Reading side chains at a nanobody interface

The target was a pentapeptide repeat-containing protein from Cyanophyceae, possibly one domain of it: MNDSKRELTEITVKELLRRYAAGERDFSYVAIDDLHEKLPRGVDLSSINLERSGLNVDFSGCIVRKANLRYTIWHFWKWENADFSDSDFTGINNISSCIFTRCNFSYTNWEEADLLQSTFEDCDLTGASFDNARLTEVDFYG

The starting binder was a 114-residue nanobody: QVQLVESGGGLVQAGGSLRLSCAASGSISRIYVMGWYRQAPGKQRELVAAINNRGDIFYADSVKGRFTLSRDNAKNTVYLQMNSLKPEDTAVYYCNVWSVGSYWGQGTQVTVSS

Modelled complex:
Amino acid sequence: MNDSKRELTEITVKELLRRYAAGERDFSYVAIDDLHEKLPRGVDLSSINLERSGLNVDFSGCIVRKANLRYTIWHFWKWENADFSDSDFTGINNISSCIFTRCNFSYTNWEEADLLQSTFEDCDLTGASFDNARLTEVDFYG
Amino acid sequence: QVQLVESGGGLVQAGGSLRLSCAASGSISRIYVMGWYRQAPGKQRELVAAINNRGDIFYADSVKGRFTLSRDNAKNTVYLQMNSLKPEDTAVYYCNVWSVGSYWGQGTQVTVSS
Repeated sequence: MNDSKRELTEITVKELLRRYAAGERDFSYVAIDDLHEKLPRGVDLSSINLERSGLNVDFSGCIVRKANLRYTIWHFWKWENADFSDSDFTGINNISSCIFTRCNFSYTNWEEADLLQSTFEDCDLTGASFDNARLTEVDFYG
Repeated sequence: QVQLVESGGGLVQAGGSLRLSCAASGSISRIYVMGWYRQAPGKQRELVAAINNRGDIFYADSVKGRFTLSRDNAKNTVYLQMNSLKPEDTAVYYCNVWSVGSYWGQGTQVTVSS
């Protein structure tokens, strides 16, 4: 039997915050959800590397500038007032209808992203790139 | 290594109801999303309804008010109650589960006659 699929390492929000506070920035290939513990509003996770991670986490009110979110898998429906400015969303895939309200996405890269049925409401998209992104049924308001 | 068992499809007259179920089993670490897609002949596959592990539920506009998604966490099973069915709901319905990867059922046919 042969299984070559890369498996994600499950971590908790508490573990993420502890390691980040200790100076760690490489959280690639992790699976994180916030079912039992939520990110505090106002927490700063700038420069975090989440490349190829599975994210079911509410980033509402968080600061996540200059982050590497390339090829992530997003499984959350709604977040607001988050700052992702200067972050890289290249190649995100299999997005299940996310709603973003009043988020800062200025100077972000969404190249090759699959944003199926997502909504951006009152977001700052100044300088954002959507080259080769799949925008099927994506709505932009404001 | 997730196995999906789908059931509940079939033939029904317009206005009728069907209930689909999908049970996930196998080597499951954590399930983040369970849901249903559908594909009618000649059309692209579309997301119908999904529920995440926080309990948030998405419904496509075309099914809102008629379809209800629910989940039994103890059985890792998701249910799609389809009421007031219309001929345009005719499609193969696929269960989809997101864990450390994406897993798909084999599909179950739903046919709604006039």

The site spanned target strand residues, including A31, D33 and N56, and loops bearing acidic E7, E10 and D34, aromatic H75, F76 and W77, and polar N94, S96, S97 and Q117. Numbering runs sequentially along each chain, without an antibody scheme. All structures and binding outcomes were predicted by computer, and none was measured. Each mutant was built on and compared with the baseline, the best design up to that point. At the outset, the model could not place the nanobody reliably.

1. R54Y/D56N in CDR2, with W98Y in CDR3, scored below the starting design. The replacements removed two charges and shrank an aromatic ring system, but neither design had a dependable pose, so contacts could not explain the result.

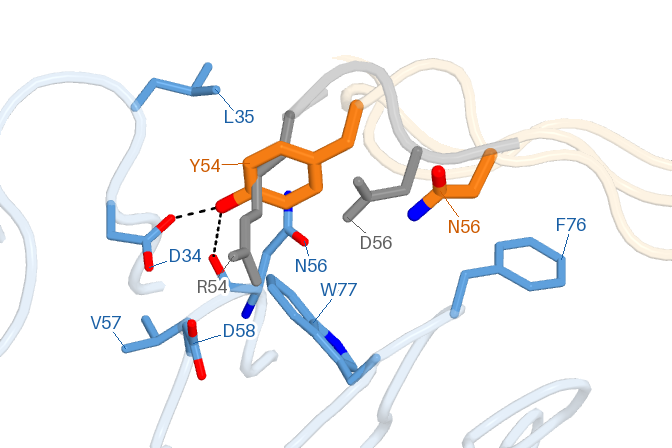
R54Y/D56N near target D34, N56 and F76, with old side chains gray, new ones orange and target residues blue. Each close-up shows one of several predicted models, with close polar atoms joined by dashes; the text goes by what most predictions agree on, which may be fewer bonds.

2. F58N/V100T, in CDR2 and CDR3, was more likely to bind, by the model, and became the baseline. A defined pose emerged, with binder N58 against target W77 and binder T100 against target E7 and E10. Both replacements exchanged a hydrophobic side chain for a polar one, plausibly suiting these polar surroundings, though their effects were not separated.

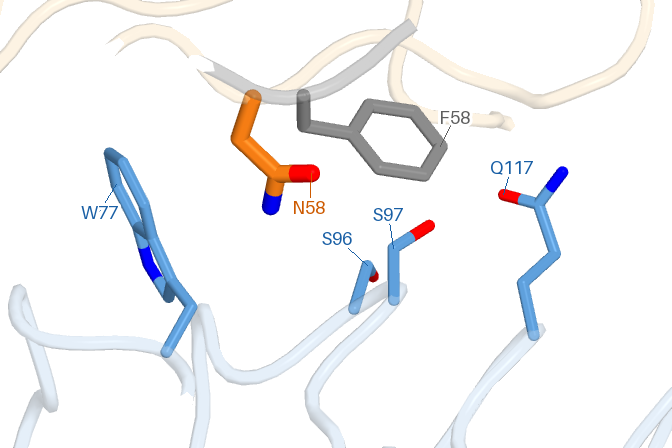
F58N beside target W77, S96, S97 and Q117.

3. With V33A in CDR1, predicted affinity increased greatly, and the replacement was kept. Valine had touched target H75 and W77, whereas alanine touched only H75. Binder framework residue D61 also gained packing and a backbone hydrogen bond with target Q117. Trimming the branched side chain probably let the nanobody settle better against the rings.

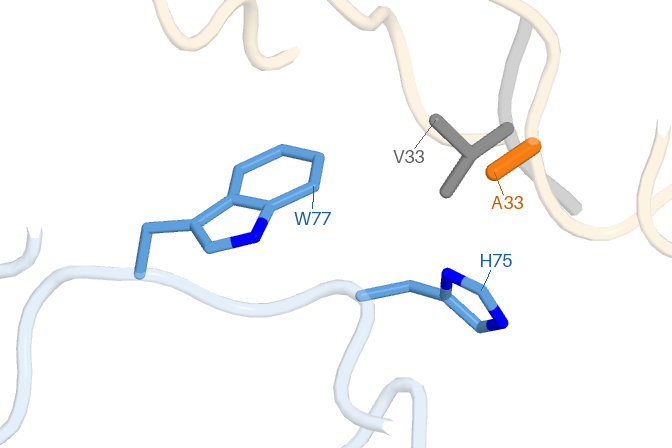
V33A next to target H75 and W77.

4. N53S/T100V, in CDR2 and CDR3, made the modelled interaction much weaker. Binder N53 had hydrogen-bonded to target D33 and N56, and serine retained only the N56 bond. Valine, lacking threonine's hydroxyl, lost the hydrogen bond to target E7, and the backbone pairing with target L8 went too. The pose shifted. Lost polar contacts were a likely cause, but either replacement could have been responsible.

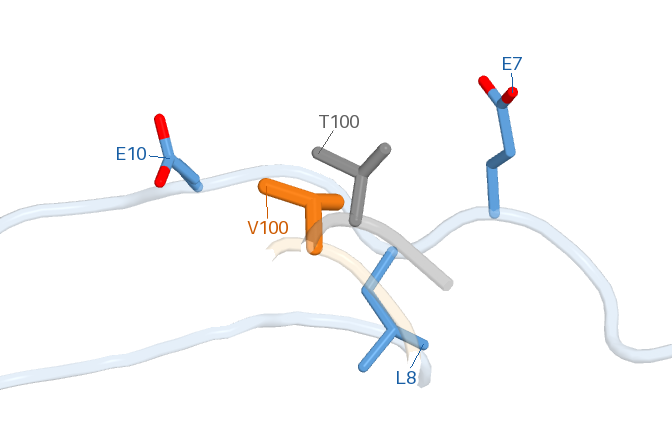
T100V alongside target E7, L8 and E10.

5. R30K/Y59V/G101K, one replacement in each CDR, was predicted to boost binding and was carried forward. Binder position 30 kept its salt bridge to target D33, position 59 still only grazed target S97, and K101 made a faint new contact with target S4. Added positive charge may have suited the acidic site, but the contacts offered little explanation.

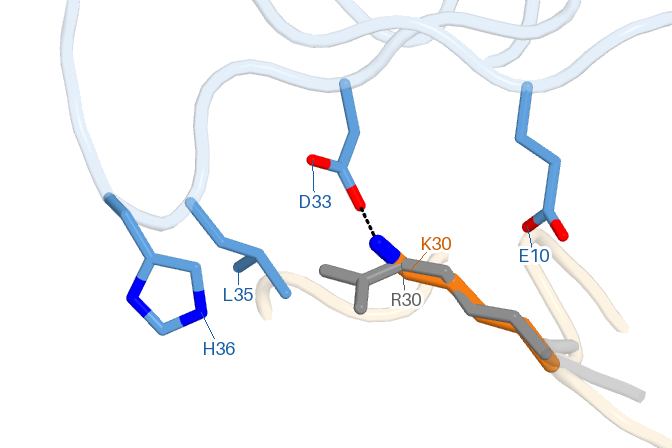
R30K near target E10, D33 and L35.

6. K30R in CDR1 left predicted affinity essentially unchanged, so the baseline retained lysine. Both basic side chains formed a salt bridge with target D33. This suggested that the preceding gain had come from Y59V, G101K or both.

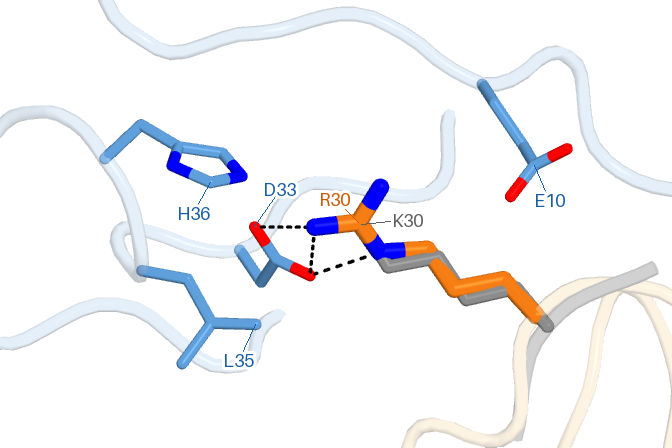
K30R near target E10, D33 and L35.

7. R54Y/N58T/W98L, across CDR2 and CDR3, scored far below the baseline. Binder R54 had formed a salt bridge with target D34, despite lying near positive target K38. Binder N58 had hydrogen-bonded to the backbone of target S96, and binder W98 had packed against target I73 and H75. With the charge, amide and large ring removed together, no reliable pose remained, and the loss could not be apportioned.

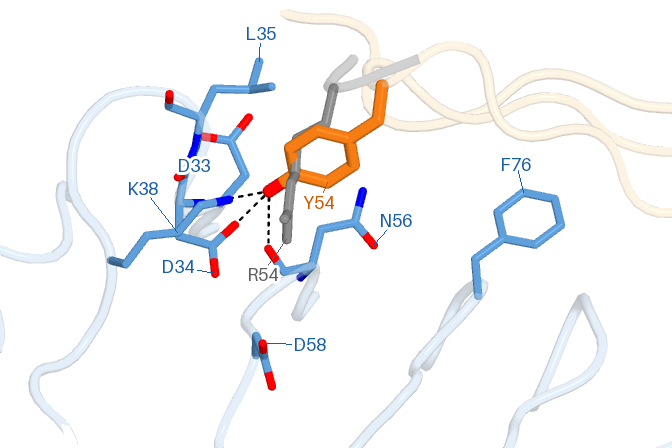
R54Y among target D34, K38 and F76.

8. N53H in CDR2 was predicted to diminish binding sharply. Asparagine had hydrogen-bonded to target D33 and N56, while histidine held no stable contact. The pose moved, breaking the hydrogen bonds from binder Y37 to target N94 and from binder N52 to target N56. The bulkier, rigid ring probably could not fit where the amide had.

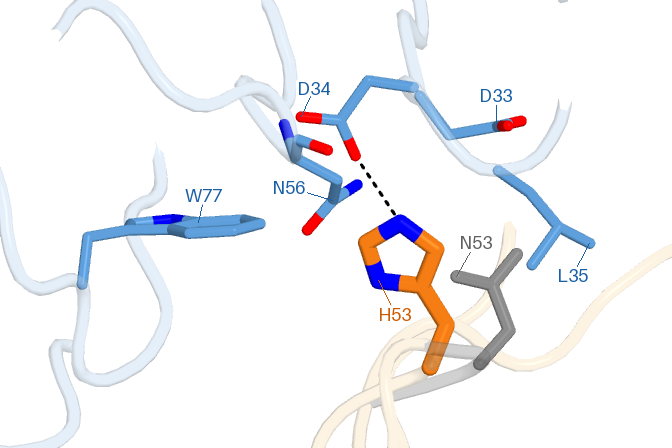
N53H beside target D33, L35 and N56.

9. R54M/D56Y/W98I, in CDR2 and CDR3, was far less likely to bind, by the model, and could not be placed reliably. Methionine could not reproduce the salt bridge to target D34, nor isoleucine the hydrogen bond to target H75. Binder D56 had only brushed target F76 and W77. As in mutant 7, R54 and W98 were lost together, hinting that at least one mattered.

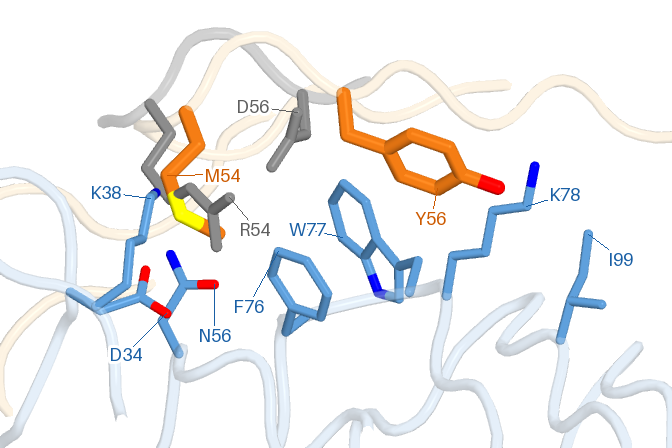
R54M/D56Y near target D34, K38, F76 and W77.

10. With K30S/N52D, in CDR1 and CDR2, predicted affinity decreased steeply. Binder position 30 traded its salt bridge to target D33 for a hydrogen bond to target E10. Binder N52 had hydrogen-bonded to target N56 and the H75 backbone, but aspartate merely rested against target W77. Its side chain cannot donate those bonds, and both replacements made the binder more negative, probably a poor match for an acidic surface.

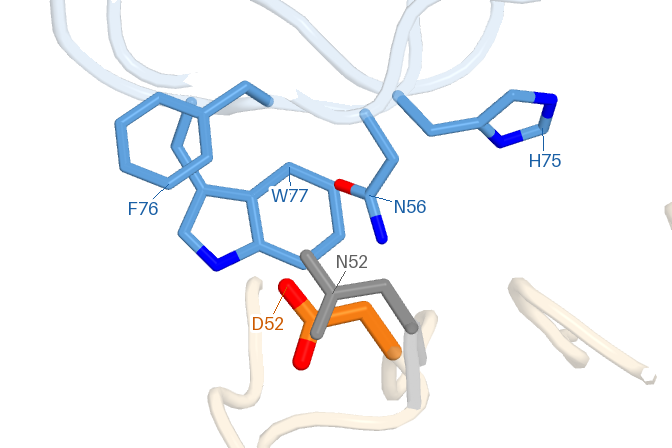
N52D beside target N56, H75 and W77.

11. The modelled interaction got much weaker with N52T/D56L/T100Y, spanning CDR2 and CDR3. No dependable pose survived. Threonine may have lacked the reach of binder N52 toward target H75, and tyrosine may have crowded the spot where binder T100 met target E7 and L8. Leucine replaced an aspartate with only marginal contacts, and none of the three was tested alone.

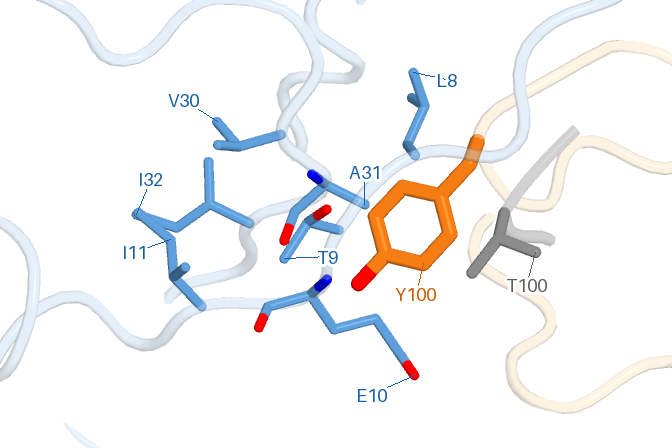
T100Y near target L8, E10 and A31, with the mutant laid onto the earlier design's pose.

12. K30R/A33V/N53S, in CDR1 and CDR2, scored below the baseline. The nanobody adopted a different pose, in which binder R30 paired with target E7 and E10, V33 lay against target D33 instead of H75, and S53 hydrogen-bonded to target E10. Since K30R alone had been neutral, the restored valine or the shorter serine was the likelier cause.

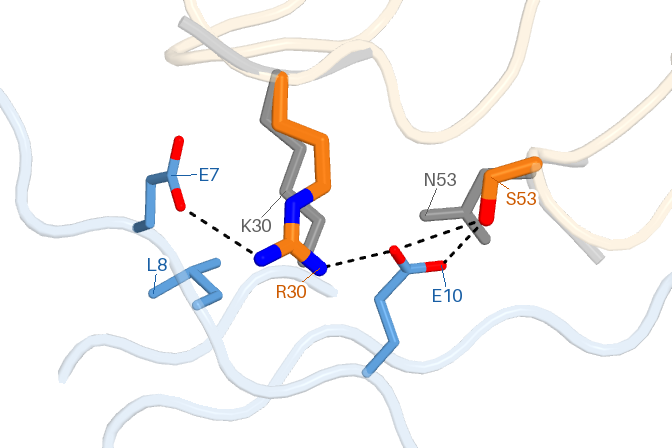
K30R/N53S near target E7, L8 and E10, with the old binder laid onto the new pose.

13. For K30R/Y32K/S99G, in CDR1 and CDR3, predicted affinity increased, making this the baseline. Binder Y32 had hydrogen-bonded to target E10, whereas K32 formed salt bridges with both target E10 and D33, plus a backbone hydrogen bond to target N56. Binder R30 turned to target E7, and G99 lightly touched target A31. Binder N52 and N53 lost hydrogen bonds to target N56 and D33, respectively. Better charge pairing plausibly outweighed those losses, although no replacement was isolated in this step.

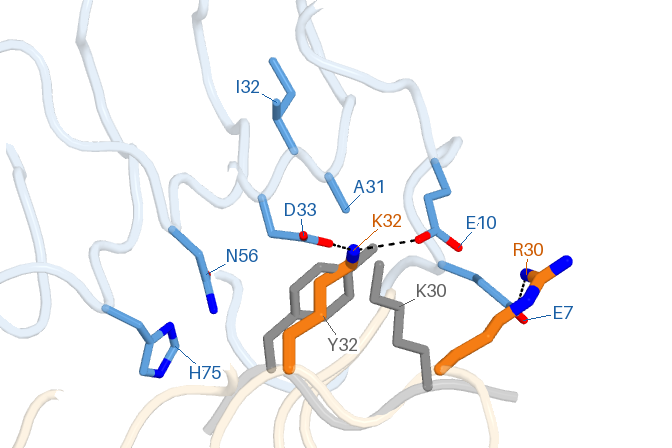
K30R/Y32K facing target E7, E10, D33 and N56.

14. A50L/N58Y/S102G, in CDR2 and CDR3, was predicted to diminish binding greatly. Binder A50 and N58 had both packed against target W77, while binder S102 had only skimmed target S4. The mutant had no trustworthy pose. Two larger side chains may have crowded the tryptophan, and tyrosine also removed the amide that had bonded to the target S96 backbone.

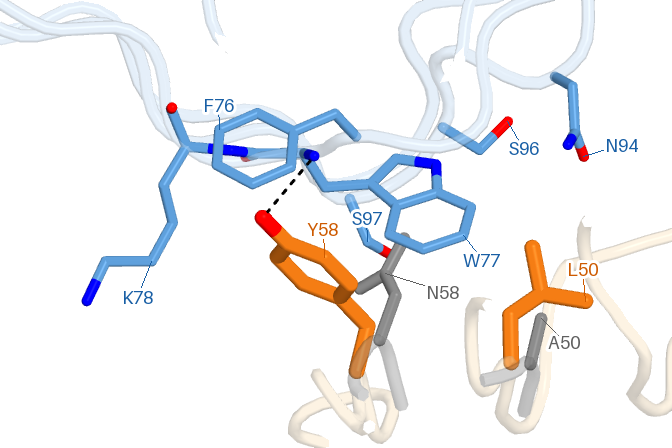
A50L/N58Y around target W77, S96 and S97.

15. I51W/N53S/I57Q, all in CDR2, was less likely to bind, by the model. Binder positions 51 and 57 remained at the fringe of target W77, so the new side chains added little contact. Serine gave up the packing of binder N53 against target D33, and binder K32 lost packing with target E10. Every mutant carrying N53S had scored lower, though always with other replacements present.

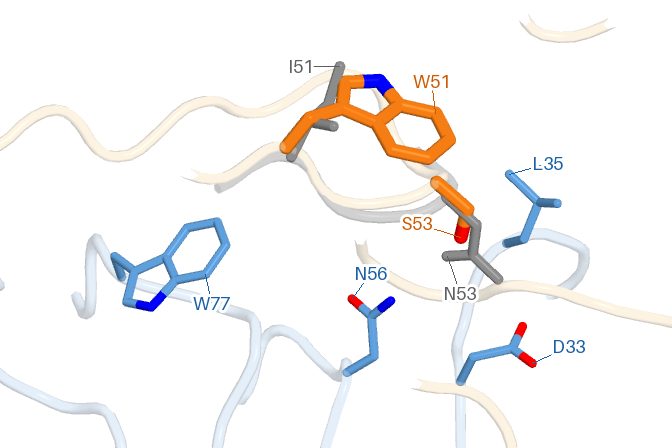
I51W/N53S near target D33, N56 and W77.

16. K32L in CDR1 made the modelled interaction far weaker. Leucine packed against target D33 and H75, but the salt bridges to target E10 and D33 and the backbone bond to target N56 disappeared. New hydrogen bonds elsewhere did not compensate. This single replacement suggested that the acidic pair needed a partner able to donate hydrogen bonds or balance its charge.

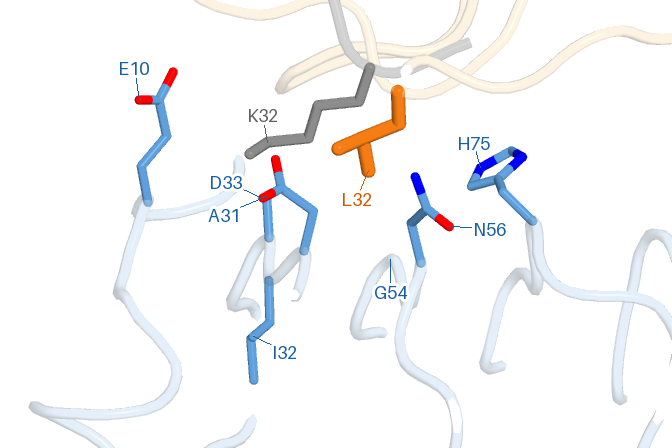
K32L among target E10, D33, N56 and H75.

The best design was mutant 13, which scored far above the start and had a confidently modelled interface. It carried Y32K/V33A/F58N/Y59V/S99G/V100T/G101K, with position 30 back to arginine: QVQLVESGGGLVQAGGSLRLSCAASGSISRIKAMGWYRQAPGKQRELVAAINNRGDINVADSVKGRFTLSRDNAKNTVYLQMNSLKPEDTAVYYCNVWGTKSYWGQGTQVTVSS

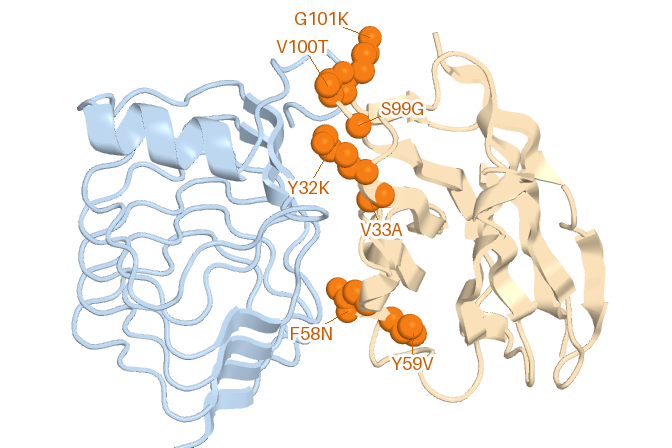
The final complex, with the target pale blue, the binder pale orange and side chains differing from the start as orange spheres.

The predictions favored positive side chains facing the target's acids: binder K32 at target E10 and D33, arginine or lysine at binder position 30, and binder R54 at target D34. Around target H75 and W77, they favored compact binder residues, namely A33 and A50, with amides at N52 and N58 bonding to the target backbone. Binder N53 lay against target D33, W98 covered target L8, I73 and H75, and T100 hydrogen-bonded to target E7 and the L8 backbone. Framework Y37, Q44, E46 and D61 extended the interface to target N94, R134, L116 and Q117.

Single replacements argued most directly against leucine at binder position 32, valine at 33 and histidine at 53. Combined replacements suggested, less firmly, avoiding negative charge at 52, extra bulk at 50, 58 or 100, and the joint loss of R54 and W98.